Antibody Fv variants against an archaeal 4Fe-4S ferredoxin-type domain-containing protein

Target sequence: MIEIFVDSEKCTGCGECIRVCPKGPRIYRIIGKNGRETVEVVDKSFCIGCTTCVMACKPKAIRLERGW

Starting Fv, numbered sequentially along each chain: VH: EVQLVESGGGLVQPGGSLRLSCAASGFILGHSDMNWVRQAPGKGLEWVGEIRSEAYDDTTHYAESVKGRFTISRDDSKNSLYLQMNSLKTEDTAVYYCARQIFPGYITDDNGGGSYPWGQGTTVTVSS VL: DIVMTQTPLSLSVTPGQPASISCKSSQSLLYKDDYSLLNWVLQKPGQSPQRLIYEASNRFSGVPDRFSGSGSGTDFTLKISRVEAEDVGVYYCMQDLKRWTFGQGTKLEIK

Backbone model:
Amino acid sequence: MIEIFVDSEKCTGCGECIRVCPKGPRIYRIIGKNGRETVEVVDKSFCIGCTTCVMACKPKAIRLERGW
Amino acid sequence: EVQLVESGGGLVQPGGSLRLSCAASGFILGHSDMNWVRQAPGKGLEWVGEIRSEAYDDTTHYAESVKGRFTISRDDSKNSLYLQMNSLKTEDTAVYYCARQIFPGYITDDNGGGSYPWGQGTTVTVSS
Amino acid sequence: DIVMTQTPLSLSVTPGQPASISCKSSQSLLYKDDYSLLNWVLQKPGQSPQRLIYEASNRFSGVPDRFSGSGSGTDFTLKISRVEAEDVGVYYCMQDLKRWTFGQGTKLEIK
Repeated sequence: MIEIFVDSEKCTGCGECIRVCPKGPRIYRIIGKNGRETVEVVDKSFCIGCTTCVMACKPKAIRLERGW
Repeated sequence: EVQLVESGGGLVQPGGSLRLSCAASGFILGHSDMNWVRQAPGKGLEWVGEIRSEAYDDTTHYAESVKGRFTISRDDSKNSLYLQMNSLKTEDTAVYYCARQIFPGYITDDNGGGSYPWGQGTTVTVSS
Repeated sequence: DIVMTQTPLSLSVTPGQPASISCKSSQSLLYKDDYSLLNWVLQKPGQSPQRLIYEASNRFSGVPDRFSGSGSGTDFTLKISRVEAEDVGVYYCMQDLKRWTFGQGTKLEIK
């Protein structure tokens, strides 16, 4: 199981993590609130751990870890 | 609240130049793809061009009818989008709108359904 | 470019009656096999365009539930279950999968 962590304070809501991931729309969505947009993990089970989203995230808001 | 306000339209002679502005509030322009759309009098909507977000290095694309004459830019310090129009033709006469690209898979629970509004438009008239 | 074809180009509807507008695209609008990136936009007389529907079937906040969108891939429909006087204007389908393209528009009028 891959664990996905998004730091909402660093995230800019650009959506690049979704665009670069083949299953991006299944894993992530952009949530708008209080005039600010951030990425939220909605289903980590589609993640295969390729780390492309981590490398694409310019504000370095995403981290992957292998879970127990 | 998200708002887009276009300005800078006016009357100009063929061959002239004009710069349109789109002032944004309620979101950071550089985080979204932004588009210019125009509507000639009595006609439908026509895409003019886009500037991609910072994630795509601000890449621009243009409709063939305006390519080489129009330039889109963004000033992050003013949170404003620009359309520089050169070598204007009578067929460029239109109301010009800026509009925010919806990200695929976007979901909102907030009732600010105007998070992706169109601006009110600014009118460009190109005539002798 | 992706060509968007709307039918009909005009409608005249008695208040309280349903209306239906078709939009067909020359290419599939599916994004990563999940979402059809088809939008519906309304331009009321004398106003700027306003968004109604995104991703084929999702209403924007503030859009009445009498508006519904359906379809996927290349064939799409906007339905108004009971037309009201405030619904007059021109309806456009548009795709934002690639460089934006619009249908020709459908003018809705009240009889």

All structures described here, and all gains, losses and ties, are computed rather than measured.

1. The swaps heavy I107→L and light D34→Q together make computed binding go down. In the parent sequence, heavy I107 lies against target R29 and shares a backbone hydrogen bond with target I30, while light D34 touches target P25 and forms a salt bridge with target R26. The variant cannot be placed reliably, so the loss of that charge pair is only a possible cause. Neither swap is kept.

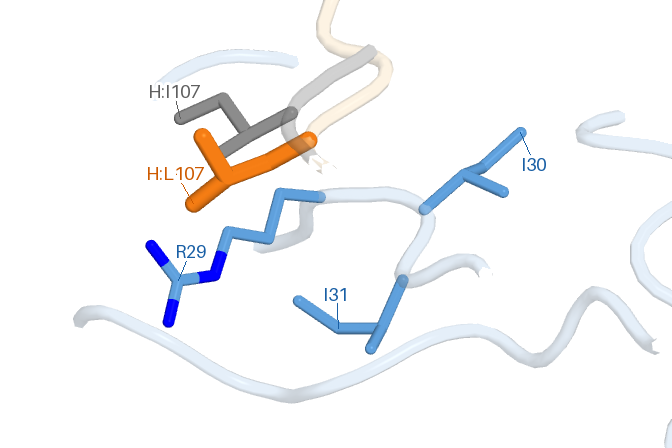
Heavy I107→L beside target R29, I30 and I31, with the old side chain in gray, the new one in orange and target residues in blue. Only one of the repeated predictions is pictured each time, with dashes for its possible hydrogen bonds; a bond that most other predictions lack is treated as absent in the text.

2. A variant with heavy F103→W and light Y31→T underperforms badly in silico and is dropped. Heavy F103 normally sits among target G15, I18, R19 and I30, and light Y31 rests on target P25. Tryptophan may crowd the first site and threonine may be too short for the second, but there is no dependable model to check either idea.

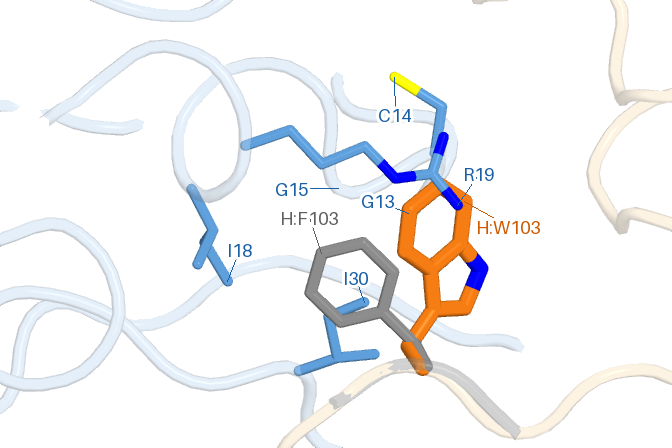
Heavy F103→W, overlaid on the parent pose, with target G15, I18, R19 and I30.

3. Heavy R100→H with heavy F103→H is predicted to be tolerated, with no real gain, so the parent sequence stays. Heavy H100 gives up the salt bridge to target E37. Heavy H103 keeps target I30 but trades target G15, I18 and R19 for contact with C14 and a hydrogen bond to the G13 backbone. Elsewhere, heavy Y56 leaves target R19, heavy I107 reaches target I31, and heavy Y116 settles against target E37. The gains and losses appear to cancel.

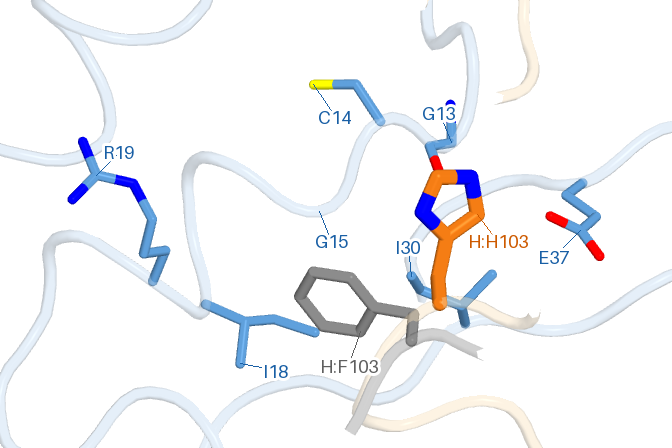
Heavy F103→H among target G13, C14, I18, R19 and I30.

4. Combining heavy Y116→H and light D34→Q is predicted to be damaging, and both are discarded. Heavy Y116 only grazes target E37 in the parent sequence, and the new contacts are uncertain. This variant and the first both remove the charge facing target R26, which suggests that it helps, although neither isolates the swap.

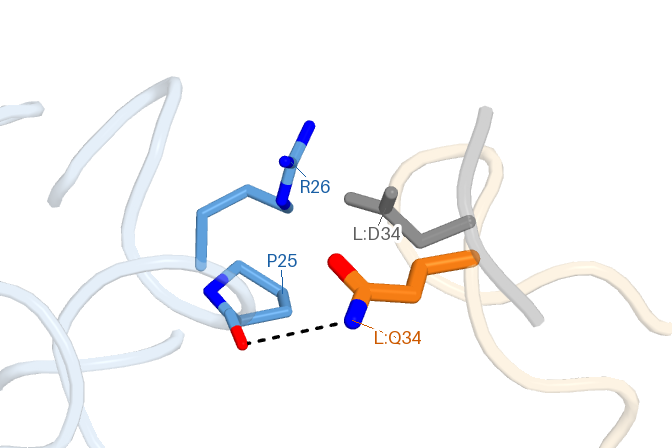
Light D34→Q next to target P25 and R26.

5. With heavy Y56→R and light Y35→L, computed binding goes up. Heavy Y56 lies against target E16 and R19; arginine keeps the E16 contact and adds a salt bridge to it, despite the nearby positive charge of R19. Light L35 still touches target P25 but loses tyrosine's hydrogen bond to its backbone, and heavy I107 gains contact with target I31. The new charge pair plausibly outweighs the costs. Both swaps enter the parent sequence.

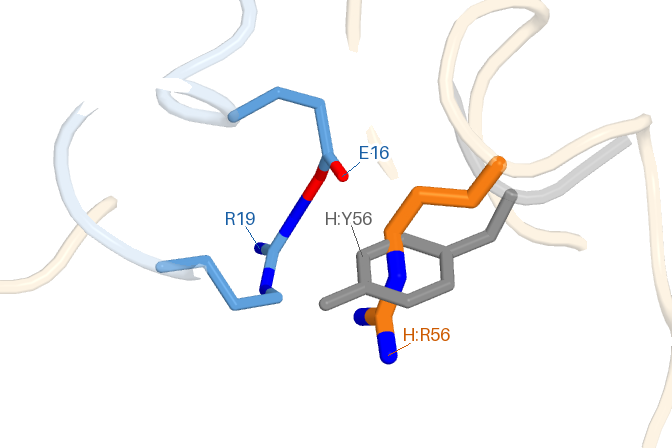
Heavy Y56→R with target E16 and R19.

6. Computed binding goes down sharply with heavy A55→G and heavy R100→W, and neither is retained. Heavy A55 touches target C14 and hydrogen-bonds through its backbone to target K58, while heavy R100 pairs with target E37. No trustworthy complex emerges, but glycine could loosen CDR-H2, and tryptophan puts neutral bulk in place of a complementary charge.

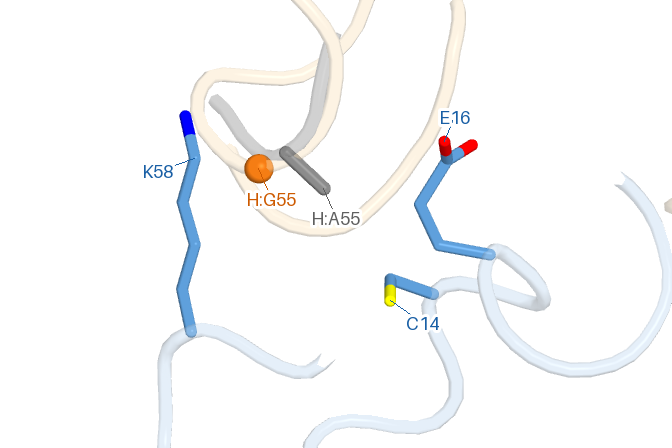
Heavy A55→G, overlaid on the parent pose, near target C14, E16 and K58.

7. Heavy D109→K plus light K32→F is predicted to be very damaging, leaving the parent sequence unchanged. Heavy D109 contacts target G32. Light K32 lies along target R19 and P25 and hydrogen-bonds to the backbone of target R19 and C21. A phenylalanine side chain cannot donate those bonds, which may contribute, though the variant's placement is unresolved.

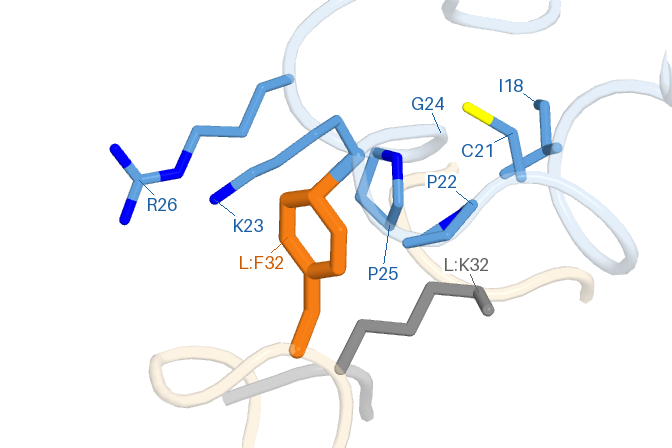
Light K32→F near target I18, C21, P22 and P25.

8. The variant carrying heavy R100→N and heavy Y106→F underperforms in silico and is set aside. Heavy F106 touches target I30 as the tyrosine does, and light K32 gains packing against target C21. However, heavy N100 loses the salt bridge to target E37, and the one between heavy R56 and target E16 also disappears. These lost charge pairs seem a likelier cause than the missing hydroxyl.

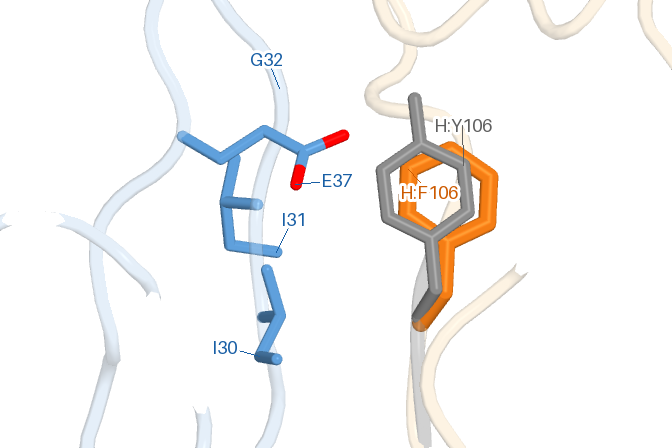
Heavy Y106→F with target I30, I31, G32 and E37.

9. Together, heavy I107→V and light Y31→F are predicted to be advantageous. Heavy V107 keeps the contacts with target R29 and I31 and the backbone bond to target I30, and adds another to target G32. Valine favors an extended backbone, which may suit pairing with this strand. Light F31 spreads from target P25 onto I18 and R19, perhaps fitting more closely without the hydroxyl. Although heavy Y106 loses contact with target I30, both swaps are carried forward.

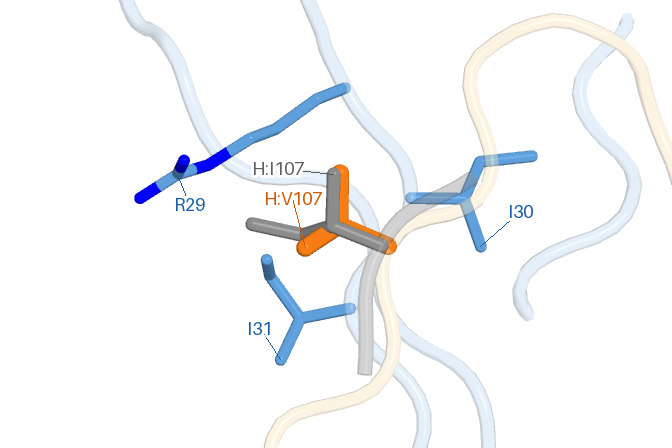
Heavy I107→V alongside target R29, I30 and I31.

10. Introducing heavy A55→L and light F31→Q sends computed binding far down, so neither stays. The new contacts cannot be assigned with confidence. Leucine may be too large for alanine's place against target C14, and glutamine replaces the ring covering target I18, R19 and P25 with a flexible polar group.

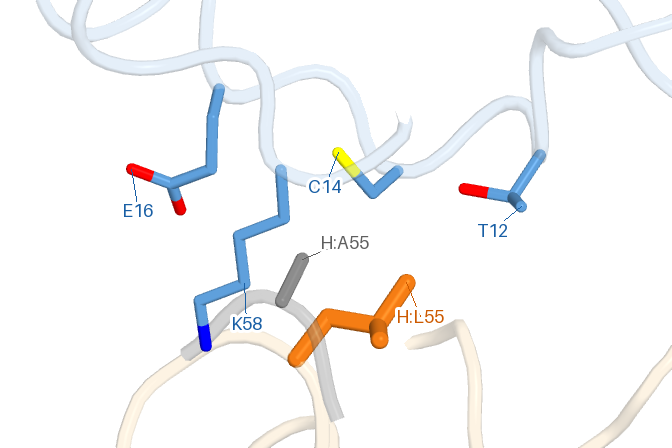
Heavy A55→L near target T12, C14, E16 and K58.

11. Heavy E54→D and heavy D110→S leave computed binding about level and are not adopted. Heavy position 54 bonds to target K58 through its backbone, which aspartate also does. Heavy D110 merely brushes target G32, K33 and N34, and serine makes no lasting contact, so there is apparently little to lose.

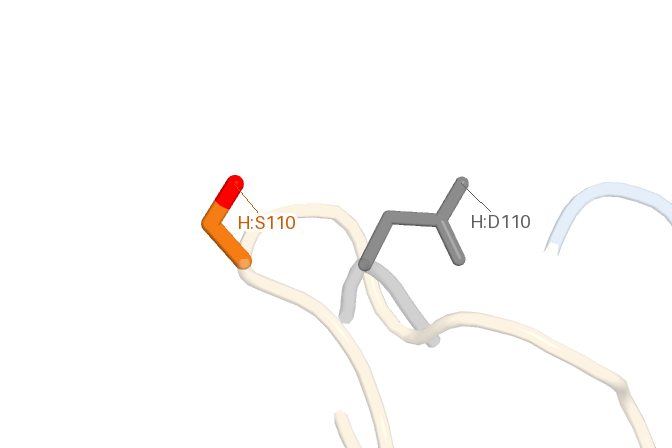
Heavy D110→S, with the parent binder overlaid on the variant's pose and no target residue near enough to draw.

12. With heavy R56→K and heavy D109→L, the variant underperforms in silico and is not kept. Lysine still touches target E16 but loses the salt bridge and the contact with target R19. Heavy L109 turns a glancing approach into packing against target I31 and a backbone bond with target G32. Those gains seem not to compensate, suggesting that arginine's reach and shape matter as well as its charge.

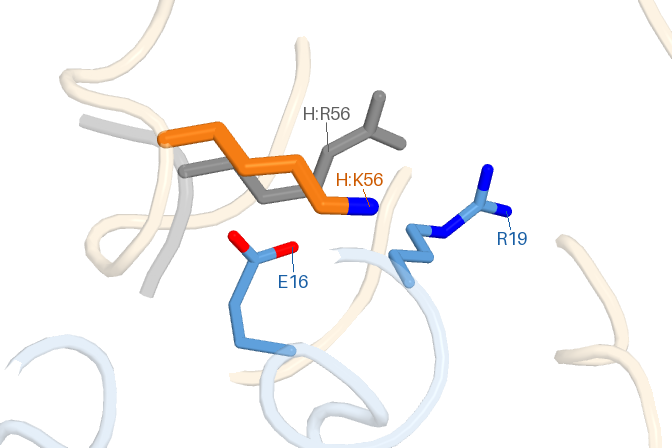
Heavy R56→K beside target E16 and R19.

13. The pair heavy H31→Q and light F31→D is predicted to be severely damaging and is rejected. In the parent sequence, heavy H31 rests on target T12, and light F31 covers target I18, R19 and P25. The variant has no reliable structure, but burying a carboxylate against isoleucine and proline could be costly even with an arginine nearby.

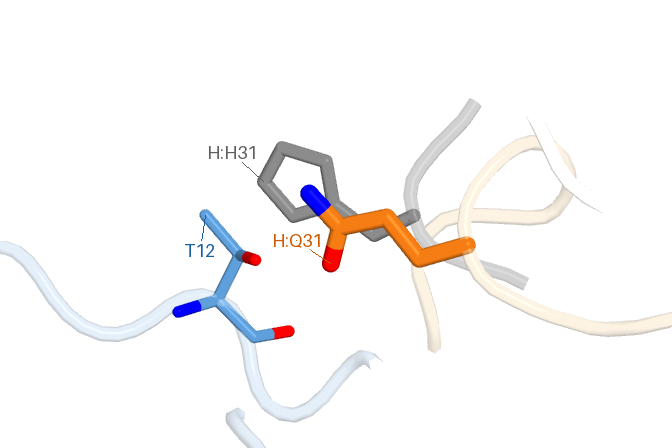
Heavy H31→Q beside target T12.

14. Computed binding goes down steeply for heavy R56→F with heavy D109→Y, and the parent sequence stands. Phenylalanine cannot preserve the salt bridge to target E16, while tyrosine adds bulk where heavy D109 only skims target I31 and G32. The modelled complex is too uncertain to show which matters more.

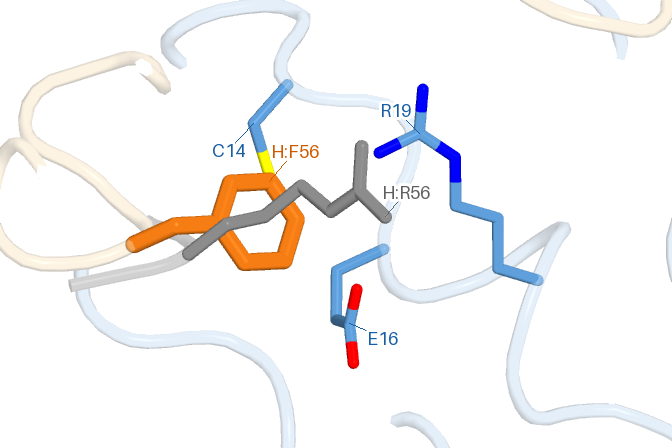
Heavy R56→F with target C14, E16 and R19.

15. A variant with heavy I28→T and heavy F103→E outperforms the parent sequence in silico and replaces it. Heavy position 28 makes no persistent contact before or after. Heavy E103 keeps target C14 and I30, gives up target G15 and I18, and forms a salt bridge with target R19, which heavy P104 now also touches. The new charge pair is the likelier source of the gain and may ease repulsion between target R19 and heavy R56, though the swaps are not tested separately.

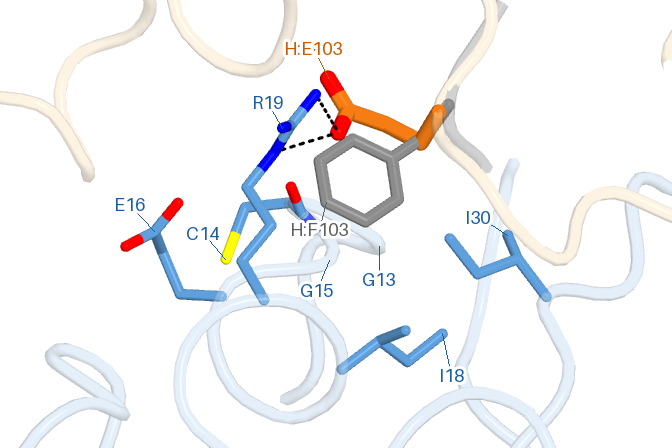
Heavy F103→E among target C14, G15, I18, R19 and I30.

16. Heavy R56→Q with heavy Y116→H is predicted to be highly damaging, and both are dropped. Glutamine offers target E16 a hydrogen bond in place of the salt bridge and loses the packing against target E16 and R19. Heavy R52 also ends up near the like charge of target R19. Heavy position 116 stays at the fringe of target E37, so the contacts point mainly to the loss of arginine.

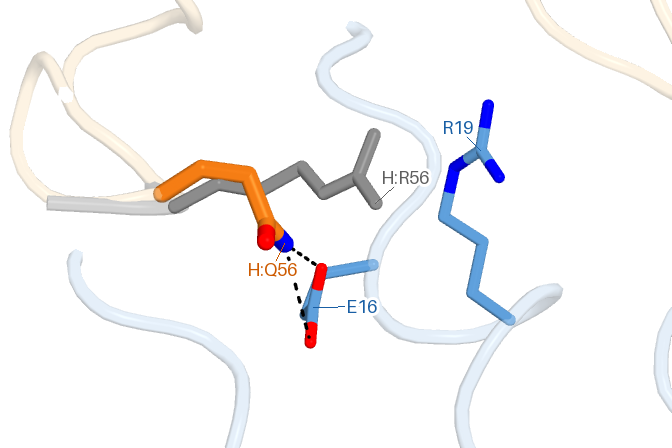
Heavy R56→Q next to target E16 and R19.

17. Pairing heavy R56→Y with heavy P104→Y makes computed binding go down by a wide margin, and neither is carried forward. Restoring the original tyrosine removes the charge facing target E16, and replacing the proline that lies against target R19 may reshape CDR-H3. Without a credible model of the variant, both explanations are tentative.

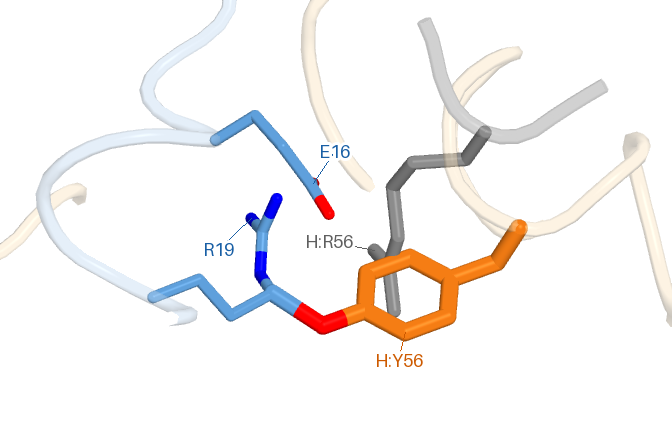
Heavy R56→Y near target E16 and R19.

18. The variant with heavy R56→L and heavy D109→S greatly underperforms in silico and is discarded. Leucine touches target E16 but loses the salt bridge and the contact with target R19, whose positive charge again lies near heavy R52. Heavy S109 remains marginal near target G32, much like the aspartate. Nonpolar contact alone seems a poor substitute for the arginine.

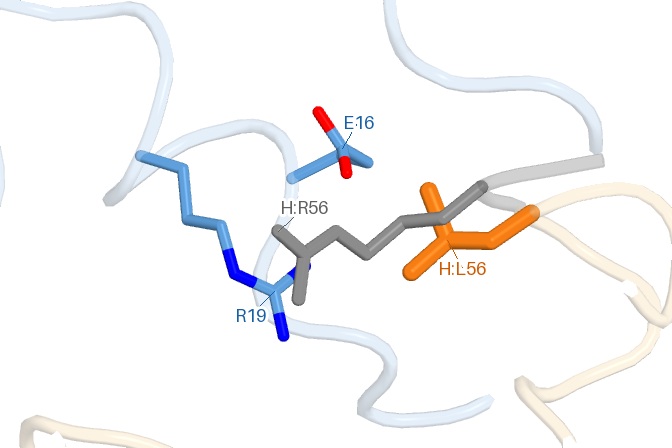
Heavy R56→L with target E16 and R19.

The best design is variant 15, which far outperforms the start in silico and has a moderately confident predicted interface. It carries heavy I28→T, Y56→R, F103→E and I107→V, with light Y31→F and Y35→L.

Final sequence: VH: EVQLVESGGGLVQPGGSLRLSCAASGFTLGHSDMNWVRQAPGKGLEWVGEIRSEARDDTTHYAESVKGRFTISRDDSKNSLYLQMNSLKTEDTAVYYCARQIEPGYVTDDNGGGSYPWGQGTTVTVSS VL: DIVMTQTPLSLSVTPGQPASISCKSSQSLLFKDDLSLLNWVLQKPGQSPQRLIYEASNRFSGVPDRFSGSGSGTDFTLKISRVEAEDVGVYYCMQDLKRWTFGQGTKLEIK

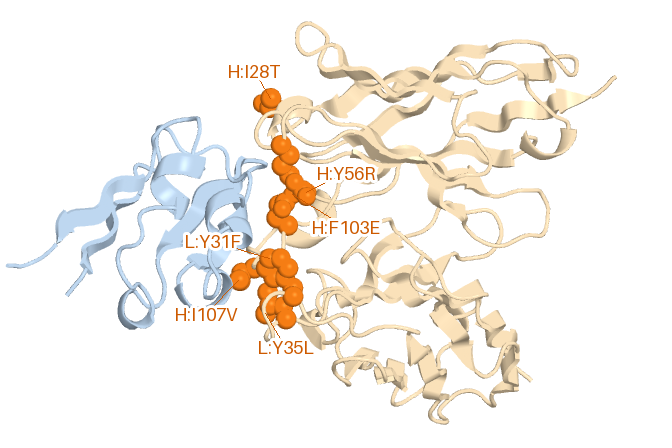
The whole final complex, with the target in pale blue, the binder in pale orange and side chains that differ from the start as orange spheres.

The predictions favor a binder that matches this target's charges: heavy R56 against target E16, heavy E103 against target R19, heavy R100 against target E37, and the never-varied heavy D57 against target K58. Every variant that replaces heavy R56 underperforms in silico, even with lysine. The case for heavy R100 is softer, since a variant with histidine there is predicted to be tolerated.

Around these charges, the models favor a compact branched residue at heavy 107, whose backbone joins that of heavy G105 in bonding to target I30, and a small alanine at heavy 55 against target C14. In the light chain, they favor phenylalanine at 31 over target I18, R19 and P25, a lysine at 32 donating hydrogen bonds to the target backbone, and packing against target P25 from position 35, where leucine suffices.

The predictions argue against small or polar replacements for the ring at light 31, neutralizing light D34, and adding aromatic bulk at light 32 or heavy 100, 103 or 104. Because all swaps come in pairs, each preference for a single position remains an inference.